Redesigning a minibinder for a Nudix hydrolase domain

The starting design is an 85-residue minibinder with four helices, set against a Nudix hydrolase domain-containing protein from Alphaproteobacteria. All structures and binding effects described here are computed predictions, plausible but unmeasured.

Target sequence: MLKILSILPTPVTTRLIQGIGLVRNPFTLGVRVIVEDEGNRVLLVRHSYVAGWYLPGGGVDKGETMEEAACREVLEEAGVVSATRPQLLNVFLNEEATGRDHVGLYHLSEWREADSFLQPNAEIEEAAFFALEDLPEGLTRSTARRLEEFRSGQPPEGGRW

Starting design: DDFDDDVEELKIALETALDLFEEGEISAKQFLTILFGLAKGANDDEKEYFKKFLRRIKYKFEDASDSERELAFYYNKAIFRILSQ

In silico complex, binder last:
């Protein structure tokens, strides 16, 4: 690493050092949302910047509650307009991010379609509902575990994502 | 012009970070942390290049551990939001 830095143009090395010095944890609190339809299928999305299928979600913005973030993310990512307050199922420690970040998992079963419902956009390549018995490949074990707990009705285990 | 120079500097920085990561010289967390810092300083022309870079590398974590995939999700989502502002 240090040897590579010594051969870079000074402006590039400066950019890398400034980038490192400006780094803050991009979030300390996030949300993920299980959006369930009347057929008991759940919404998953594929992003333009990571591979695989994920529950819709993201970080909580400054001045935003976790519930507001949950509603914002499902609207932005899939055109899902919350009709009732989403239900908080549990909060999990996400050790992989910073060792202190937490994720609130929400359940939303009453919602309506915006004009953008399930339409791709710059962030989301695909959004679709899947039966809990027939989930796509490419889920993280954490996502799969949360969905299995949801399907079985078992209480969440452990408090870790 | 001046914007072309800025984008070229960003391009070299991003490719260097990627090379270091692929060669095992830096961890996934270190790589993603560098990208996040570079995104916070990016101008409008650099943001467009950066978004294309993210799309190009999205599969680098496909076969990674769950912990690295979760890390990539959070960092890349935060980076993408910065780049889209």
């Amino acid at each position: 690493m240090l040897k590579i830095l010594s051969i870079l143009p000074t402006p590039v090395t400066t950019r890398l050092i400034q980038g490192i010095g400006l780094v803050r944890n991009p979030f300390t609190l996030g949300v993920r949302v299980i959006v369930e339809d009347e057929g008991n299928r759940v919404l998953l999305v594929r992003h333009s910047y990571v591979a695989g299928w994920y529950l819709p979600g993201g970080g909580v913005d400054k001045g935003e509650t976790m519930e507001e973030a949950a509603c914002r993310e499902v609207l932005e990512e899939a055109g899902v307009v919350s009709a009732t307050r989403p239900q908080l199922l549990n909060v999990f420690l996400n050790e992989e991010a910073t060792g202190r970040d937490h994720v609130g998992l929400y359940h939303l079963s009453e919602w309506r379609e915006a004009d953008s419902f399930l339409q791709p956009n710059a962030e989301i390549e695909e959004a679709a509902f899947f039966a809990l018995e027939d989930l796509p490949e490419g889920l993280t074990r954490s996502t799969a575990r949360r969905l299995e707990e949801f399907r079985s009705g078992q209480p969440p285990e452990g408090g870790r994502w | 012009d001046d914007f072309d120079d800025d984008v070229e500097e960003l391009k070299i920085a991003l490719e260097t970070a990627l090379d270091l990561f692929e060669e095992g010289e830096i961890s996934a967390k270190q790589f993603l942390t560098i990208l996040f810092g570079l995104a916070k300083g990016a101008n409008d022309d650099e943001k467009e290049y950066f978004k294309k870079f993210l799309r190009r590398i999205k599969y680098k974590f496909e076969d990674a551990s769950d912990s690295e995939r979760e890390l990539a999700f959070y960092y890349n989502k935060a980076i993408f939001r910065i780049l889209s502002q």

Binder helix 4 supplies much of the interface, running from Asp66 and Arg69 beside target Thr140 to Lys77 among the target's glutamates. Helix 3 lies along the target loop from Ser48 to Ala51, while helices 1 and 2 meet the target's N-terminal stretch. Each candidate makes one or two swaps in the current lead, meaning the best binder design so far, and is compared with it.

The first candidate combines Glu25 to Tyr, in a loop, with Ala72 to Ile in helix 4. It ranks about the same, so the starting design remains the current lead. Tyr25 trades a glancing contact with target Met1 for a place against Ile4, and Ile72 rests on target Val50, which alanine hardly reaches. Binder Tyr59, however, loses touch with target Ala51. The added hydrophobic contact brings no clear net gain.

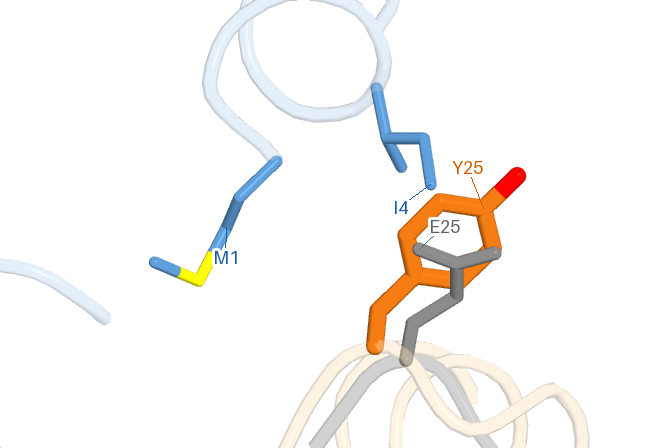
Glu25 to Tyr beside target Met1 and Ile4, with the old side chain in gray, the new one in orange and target residues in blue. Here and below, any dashes link polar atoms that lie close in one sampled model; the text follows the consensus of the predictions, so the two can differ.

Asp66 to Leu, in helix 4, is predicted to be damaging. The aspartate sits against target Thr140 and Arg141 and hydrogen bonds to the Arg141 backbone. Leucine's side chain cannot form that bond and finds no lasting contact, which suggests that this spot needs a polar group.

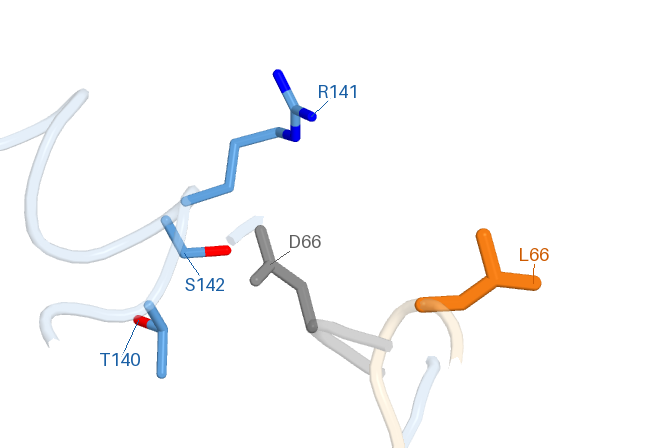
Asp66 to Leu, with target Thr140, Arg141 and Ser142.

Two swaps in helix 1, Asp6 to Ile and Leu20 to Phe, are predicted to be tolerated, leaving the rank about level. Position 6 gives up a faint contact with target Arg15. Where Leu20 only grazes target Met1 and Ile4, the larger Phe20 lies against target Lys3, Ile4 and Ile7, and binder Glu25 gains a salt bridge to that lysine. Extra contact with the target's N-terminus again seems to count for little, and neither swap is kept.

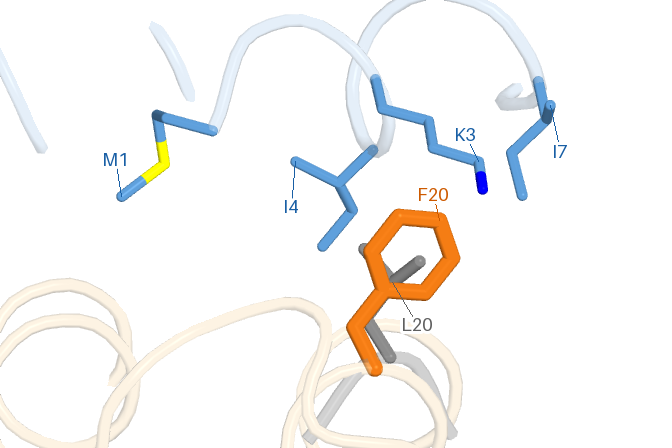
Leu20 to Phe, with target Met1, Lys3, Ile4 and Ile7.

A candidate with Ile12 to Trp in helix 1 and Phe73 to His in helix 4 is expected to be a stronger binder. Position 12 moves its contact from target Val12 to Leu8. Phe73 sits among target Arg32, His47 and Tyr54; histidine keeps a flat ring against His47 and Tyr54, touches target Val50 and hydrogen bonds to Arg32. Binder Arg81 also gains a salt bridge to target Glu76. A polar ring plausibly suits this partly polar pocket, although the effects of the two swaps cannot be separated. Both pass into the current lead.

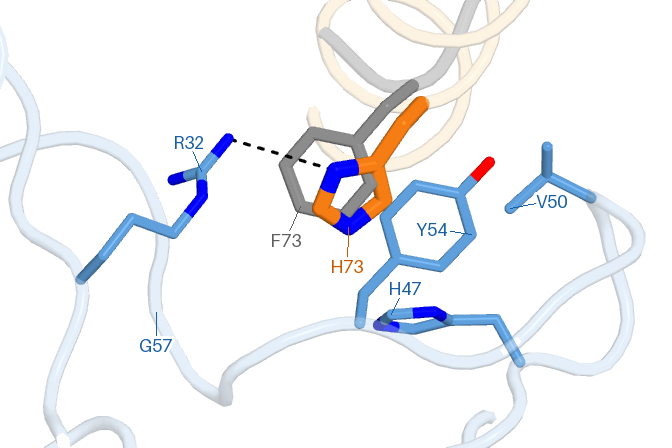
Phe73 to His, with target Arg32, His47, Val50 and Tyr54.

Arg69 to Asp, in helix 4, ranks far worse. Arginine reaches across target Thr140 to hydrogen bond with the backbone of Gly138. Aspartate is much shorter, has the opposite charge and cannot donate that bond, any of which could matter. The binder can no longer be placed reliably on the target, so there are no new contacts to interpret.

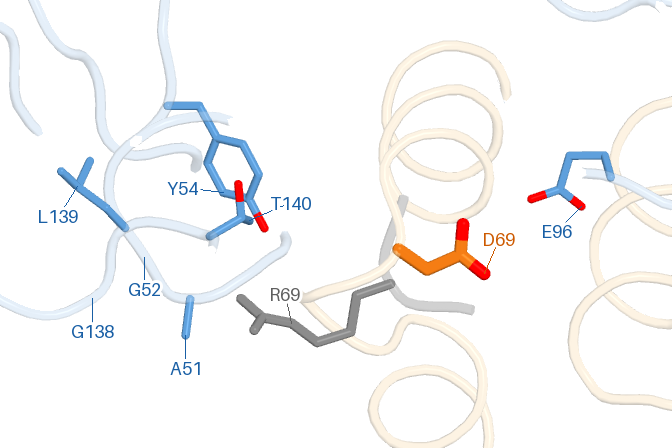
Arg69 to Asp, with target residues including Glu96, Gly138, Leu139 and Thr140.

Asn76 to Leu, also in helix 4, is predicted to be advantageous. Asparagine touches target Tyr49 and hydrogen bonds to its backbone. Leucine gives up that bond and nestles against both Tyr49 and Val50, and a nonpolar side chain probably matches these neighbors better. Nearby, binder Lys58 exchanges a hydrogen bond to the target His47 backbone for a backbone-to-backbone bond with Ala51, and it is no longer close to the like charge of target Arg46. These adjustments may contribute too. Leu76 joins Trp12 and His73 in the current lead.

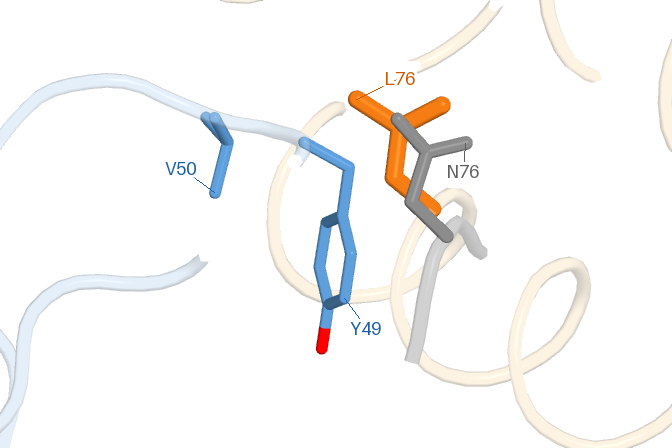
Asn76 to Leu, with target Tyr49 and Val50.

Asp6 to Glu, in helix 1, leaves the rank essentially unchanged and is not adopted. Neither side chain holds a contact with the target, so lengthening the acid has little to act on.

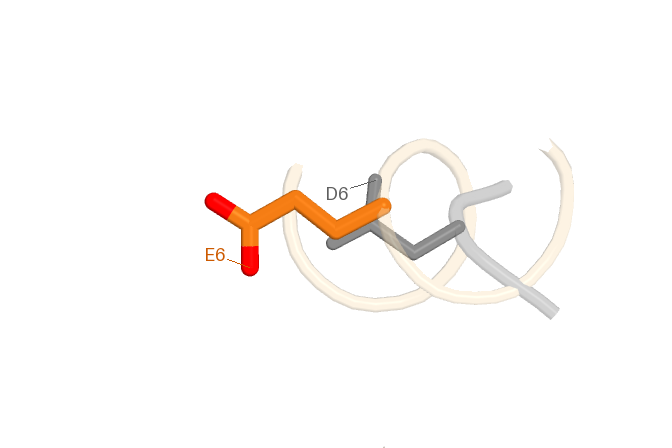
Asp6 to Glu, with no target residue near enough to be drawn.

The next candidate pairs Arg69 to Gln with Tyr74 to Phe, both in helix 4, and is expected to be a weaker binder. Gln69 loses the bond to target Gly138 and only brushes Thr140. Tyr74 lies against target Pro26, Phe27 and Ala97, hydrogen bonding to Asp101 and the Phe27 backbone. Without the hydroxyl, the ring sits instead by target Arg32, Gly58 and Val103, and the binder as a whole shifts. Each swap removes polar anchoring, so either or both could be responsible.

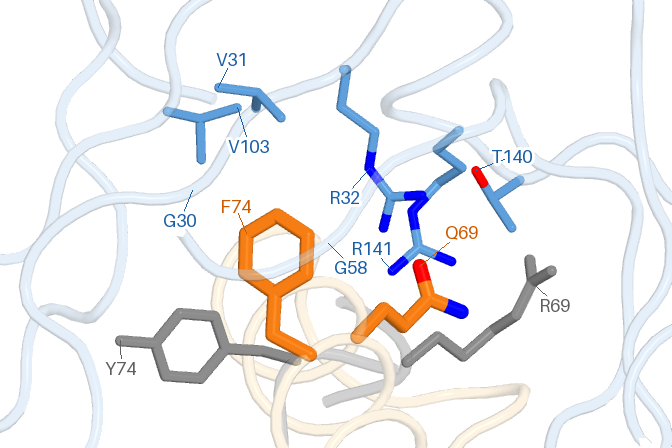
Tyr74 to Phe and Arg69 to Gln, with target residues including Arg32, Gly58, Val103 and Thr140.

Arg81 to Trp, toward the end of helix 4, ranks worse. Despite lying near target Arg72, the binder's arginine forms salt bridges with target Asp61 and Glu76. Tryptophan replaces these with contact against target Phe27, and binder Glu70 loses its salt bridge to target Arg32. Aromatic contact appears to be a poor substitute for charge pairing at position 81.

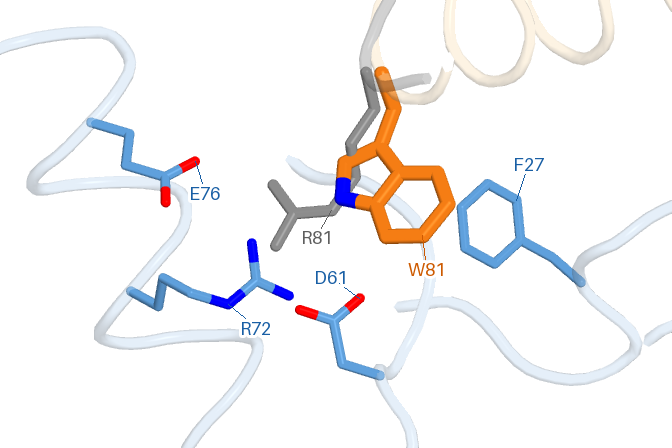
Arg81 to Trp, with target Phe27, Asp61, Arg72 and Glu76.

Combining Gly41 to Gln in helix 2 with Arg69 to Gln in helix 4 is predicted to be severely damaging. Gln41 reaches target Gln18 and Leu22, where glycine has no stable contact. Gln69 stays against target Thr140 but lacks the bond to Gly138. The binder settles differently, and its Asp66 and Glu70 lose interactions with target Thr140, although Asp66 picks up target Ser142 and Arg145. Every candidate lacking Arg69 has fallen behind, which points to that residue's importance, but Gln41 may share the blame here.

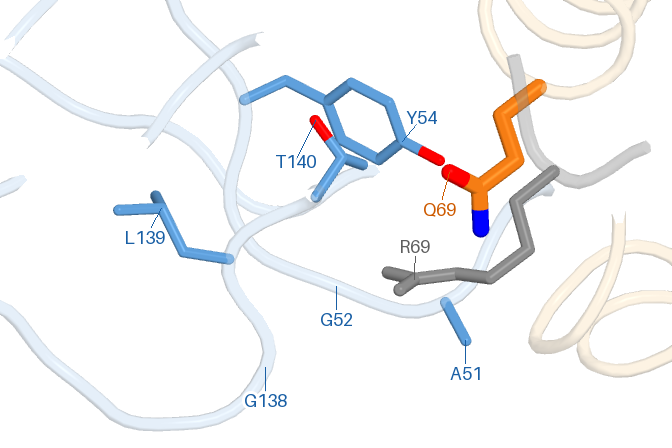
Arg69 to Gln, with target residues including Tyr54, Gly138, Leu139 and Thr140.

With Trp12 to Ala in helix 1 and His73 to Val in helix 4, the design is expected to be a much weaker binder. Trp12 has no persistent target contact in the current lead, whereas Ala12 touches target Val12. Val73 meets target Val50 and Tyr54 but loses both His47 and the hydrogen bond to Arg32. Binder Leu76 also parts from target Val50, and binder Arg81 from target Glu76. Losing the histidine ring looks like the likelier cause, though this pair does not isolate it.

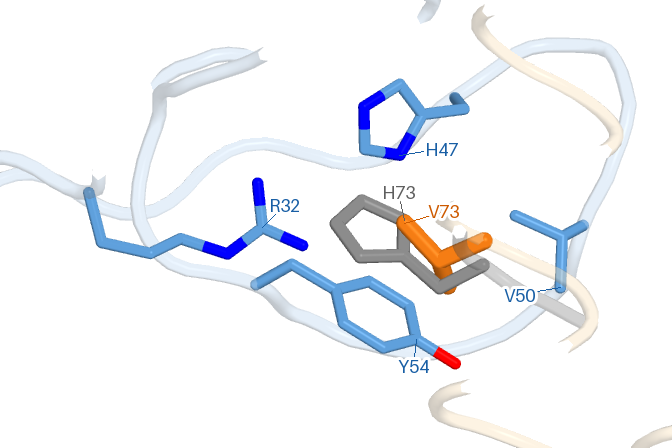
His73 to Val, with target Arg32, His47, Val50 and Tyr54.

Arg55 to Lys, in helix 3, is predicted to be tolerated without a clear gain, so the current lead stands. Both long, positive side chains rest against target Ser48. The salt bridge between binder Glu70 and target Arg32 disappears here as well, suggesting that its loss alone need not cost much.

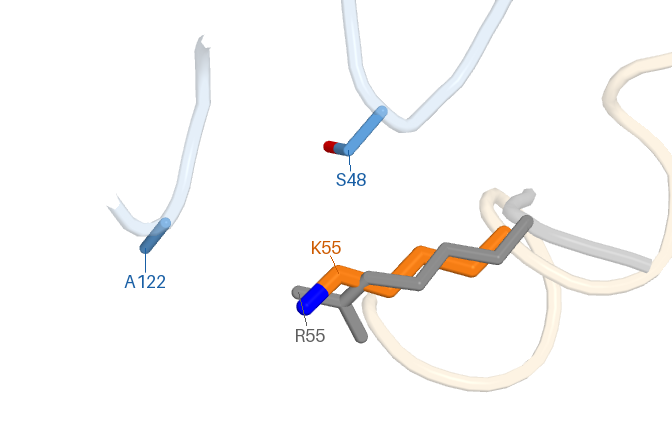
Arg55 to Lys, with target Ser48 and Ala122.

A candidate carrying Glu9 to Tyr in helix 1 and Lys77 to Arg in helix 4 ranks worse. Position 9 goes from no regular contact to skimming target Ile20. Lys77 runs past target Tyr49, hydrogen bonds to the Gly57 backbone and forms salt bridges with target Glu73, Glu77 and Glu123. Arginine still pairs with acids, now target Glu73, Glu76 and Glu123, but loses the backbone bond and approaches the positive target Arg72. Binder Tyr74 also loses its bond to target Asp101. The site seems to fit lysine's compact charged tip better than arginine's broad one, though Tyr9 may play a part.

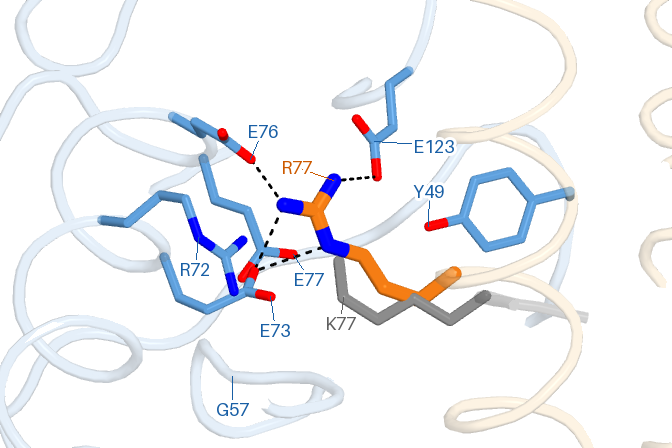
Lys77 to Arg, with target Tyr49, Gly57, Arg72, Glu73, Glu76, Glu77 and Glu123.

At the same positions, Glu9 to Ile and Lys77 to Ile are together predicted to be highly damaging. Ile9 gains contact with target Pro11 and Arg15, while Ile77 keeps only target Tyr49. All of the lysine's salt bridges vanish, and binder Arg81 leaves target Asp61 and Glu76 for Glu73. The likeliest reading is that the acidic cluster needs a positive partner at position 77, and that new contact on helix 1 cannot compensate.

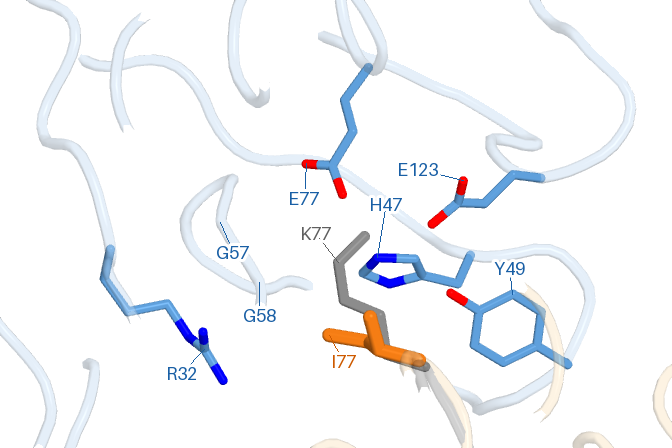
Lys77 to Ile, with target residues including Tyr49, Gly57, Gly58, Glu77 and Glu123.

Lys58 to Trp, in helix 3, is expected to give a weaker binder. Lysine follows the target loop from Ser48 to Ala51 and forms a salt bridge with target Glu125. Tryptophan retains target Tyr49 and the backbone bond to Ala51, but loses Ser48, Val50 and the salt bridge. Binder Tyr59 also slips off target Ala51. A flexible, charged chain apparently fits this loop better than a bulky ring.

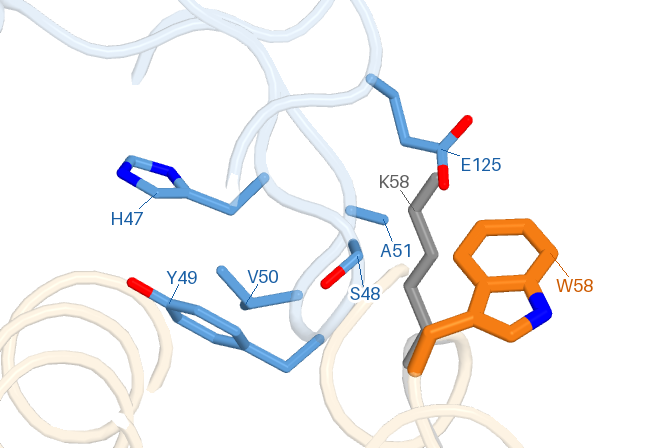
Lys58 to Trp, with target His47, Ser48, Tyr49, Val50, Ala51 and Glu125.

The best design overall carries Ile12 to Trp, Phe73 to His and Asn76 to Leu. It ranks far better than the starting design, and its interface is predicted with confidence.

Final design: DDFDDDVEELKWALETALDLFEEGEISAKQFLTILFGLAKGANDDEKEYFKKFLRRIKYKFEDASDSERELAHYYLKAIFRILSQ

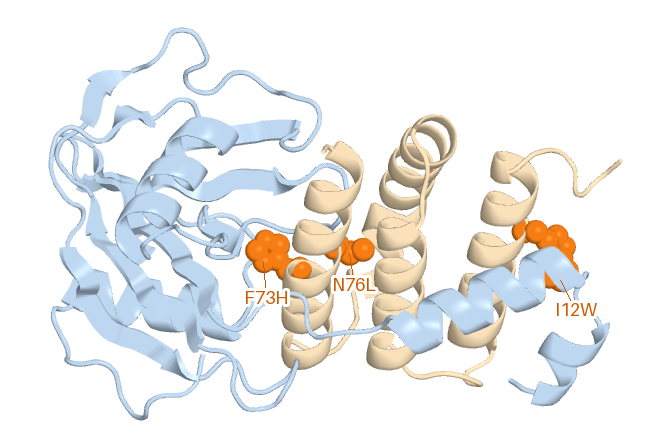
The whole final complex, with the target in pale blue, the binder in pale orange and the side chains that differ from the start as orange spheres.

For this target, the predictions favor an interface carried by binder helix 4 and supported by helix 3. Near target Thr140, they favor side chains that hydrogen bond to the target backbone, namely a short acid at 66 and arginine at 69. Position 76 does better with nonpolar leucine against target Tyr49 and Val50. Rings that can hydrogen bond appear to suit 73 and 74, with histidine facing target Arg32 and tyrosine facing target Asp101. Positive side chains are favored opposite the target's acids: lysine at 58 for Glu125, lysine at 77 for the glutamate cluster, and arginine at 81 for Asp61 and Glu76. The evidence for 73, 74 and 77 comes from paired swaps, and the contribution of Trp12 remains unresolved.

The predictions argue against trading the charged anchors for hydrophobic side chains, shortening or reversing the charge of Arg69, or assuming that a similar residue will preserve a specific hydrogen bond. They also show little reward for adding bulk against the target's extreme N-terminus.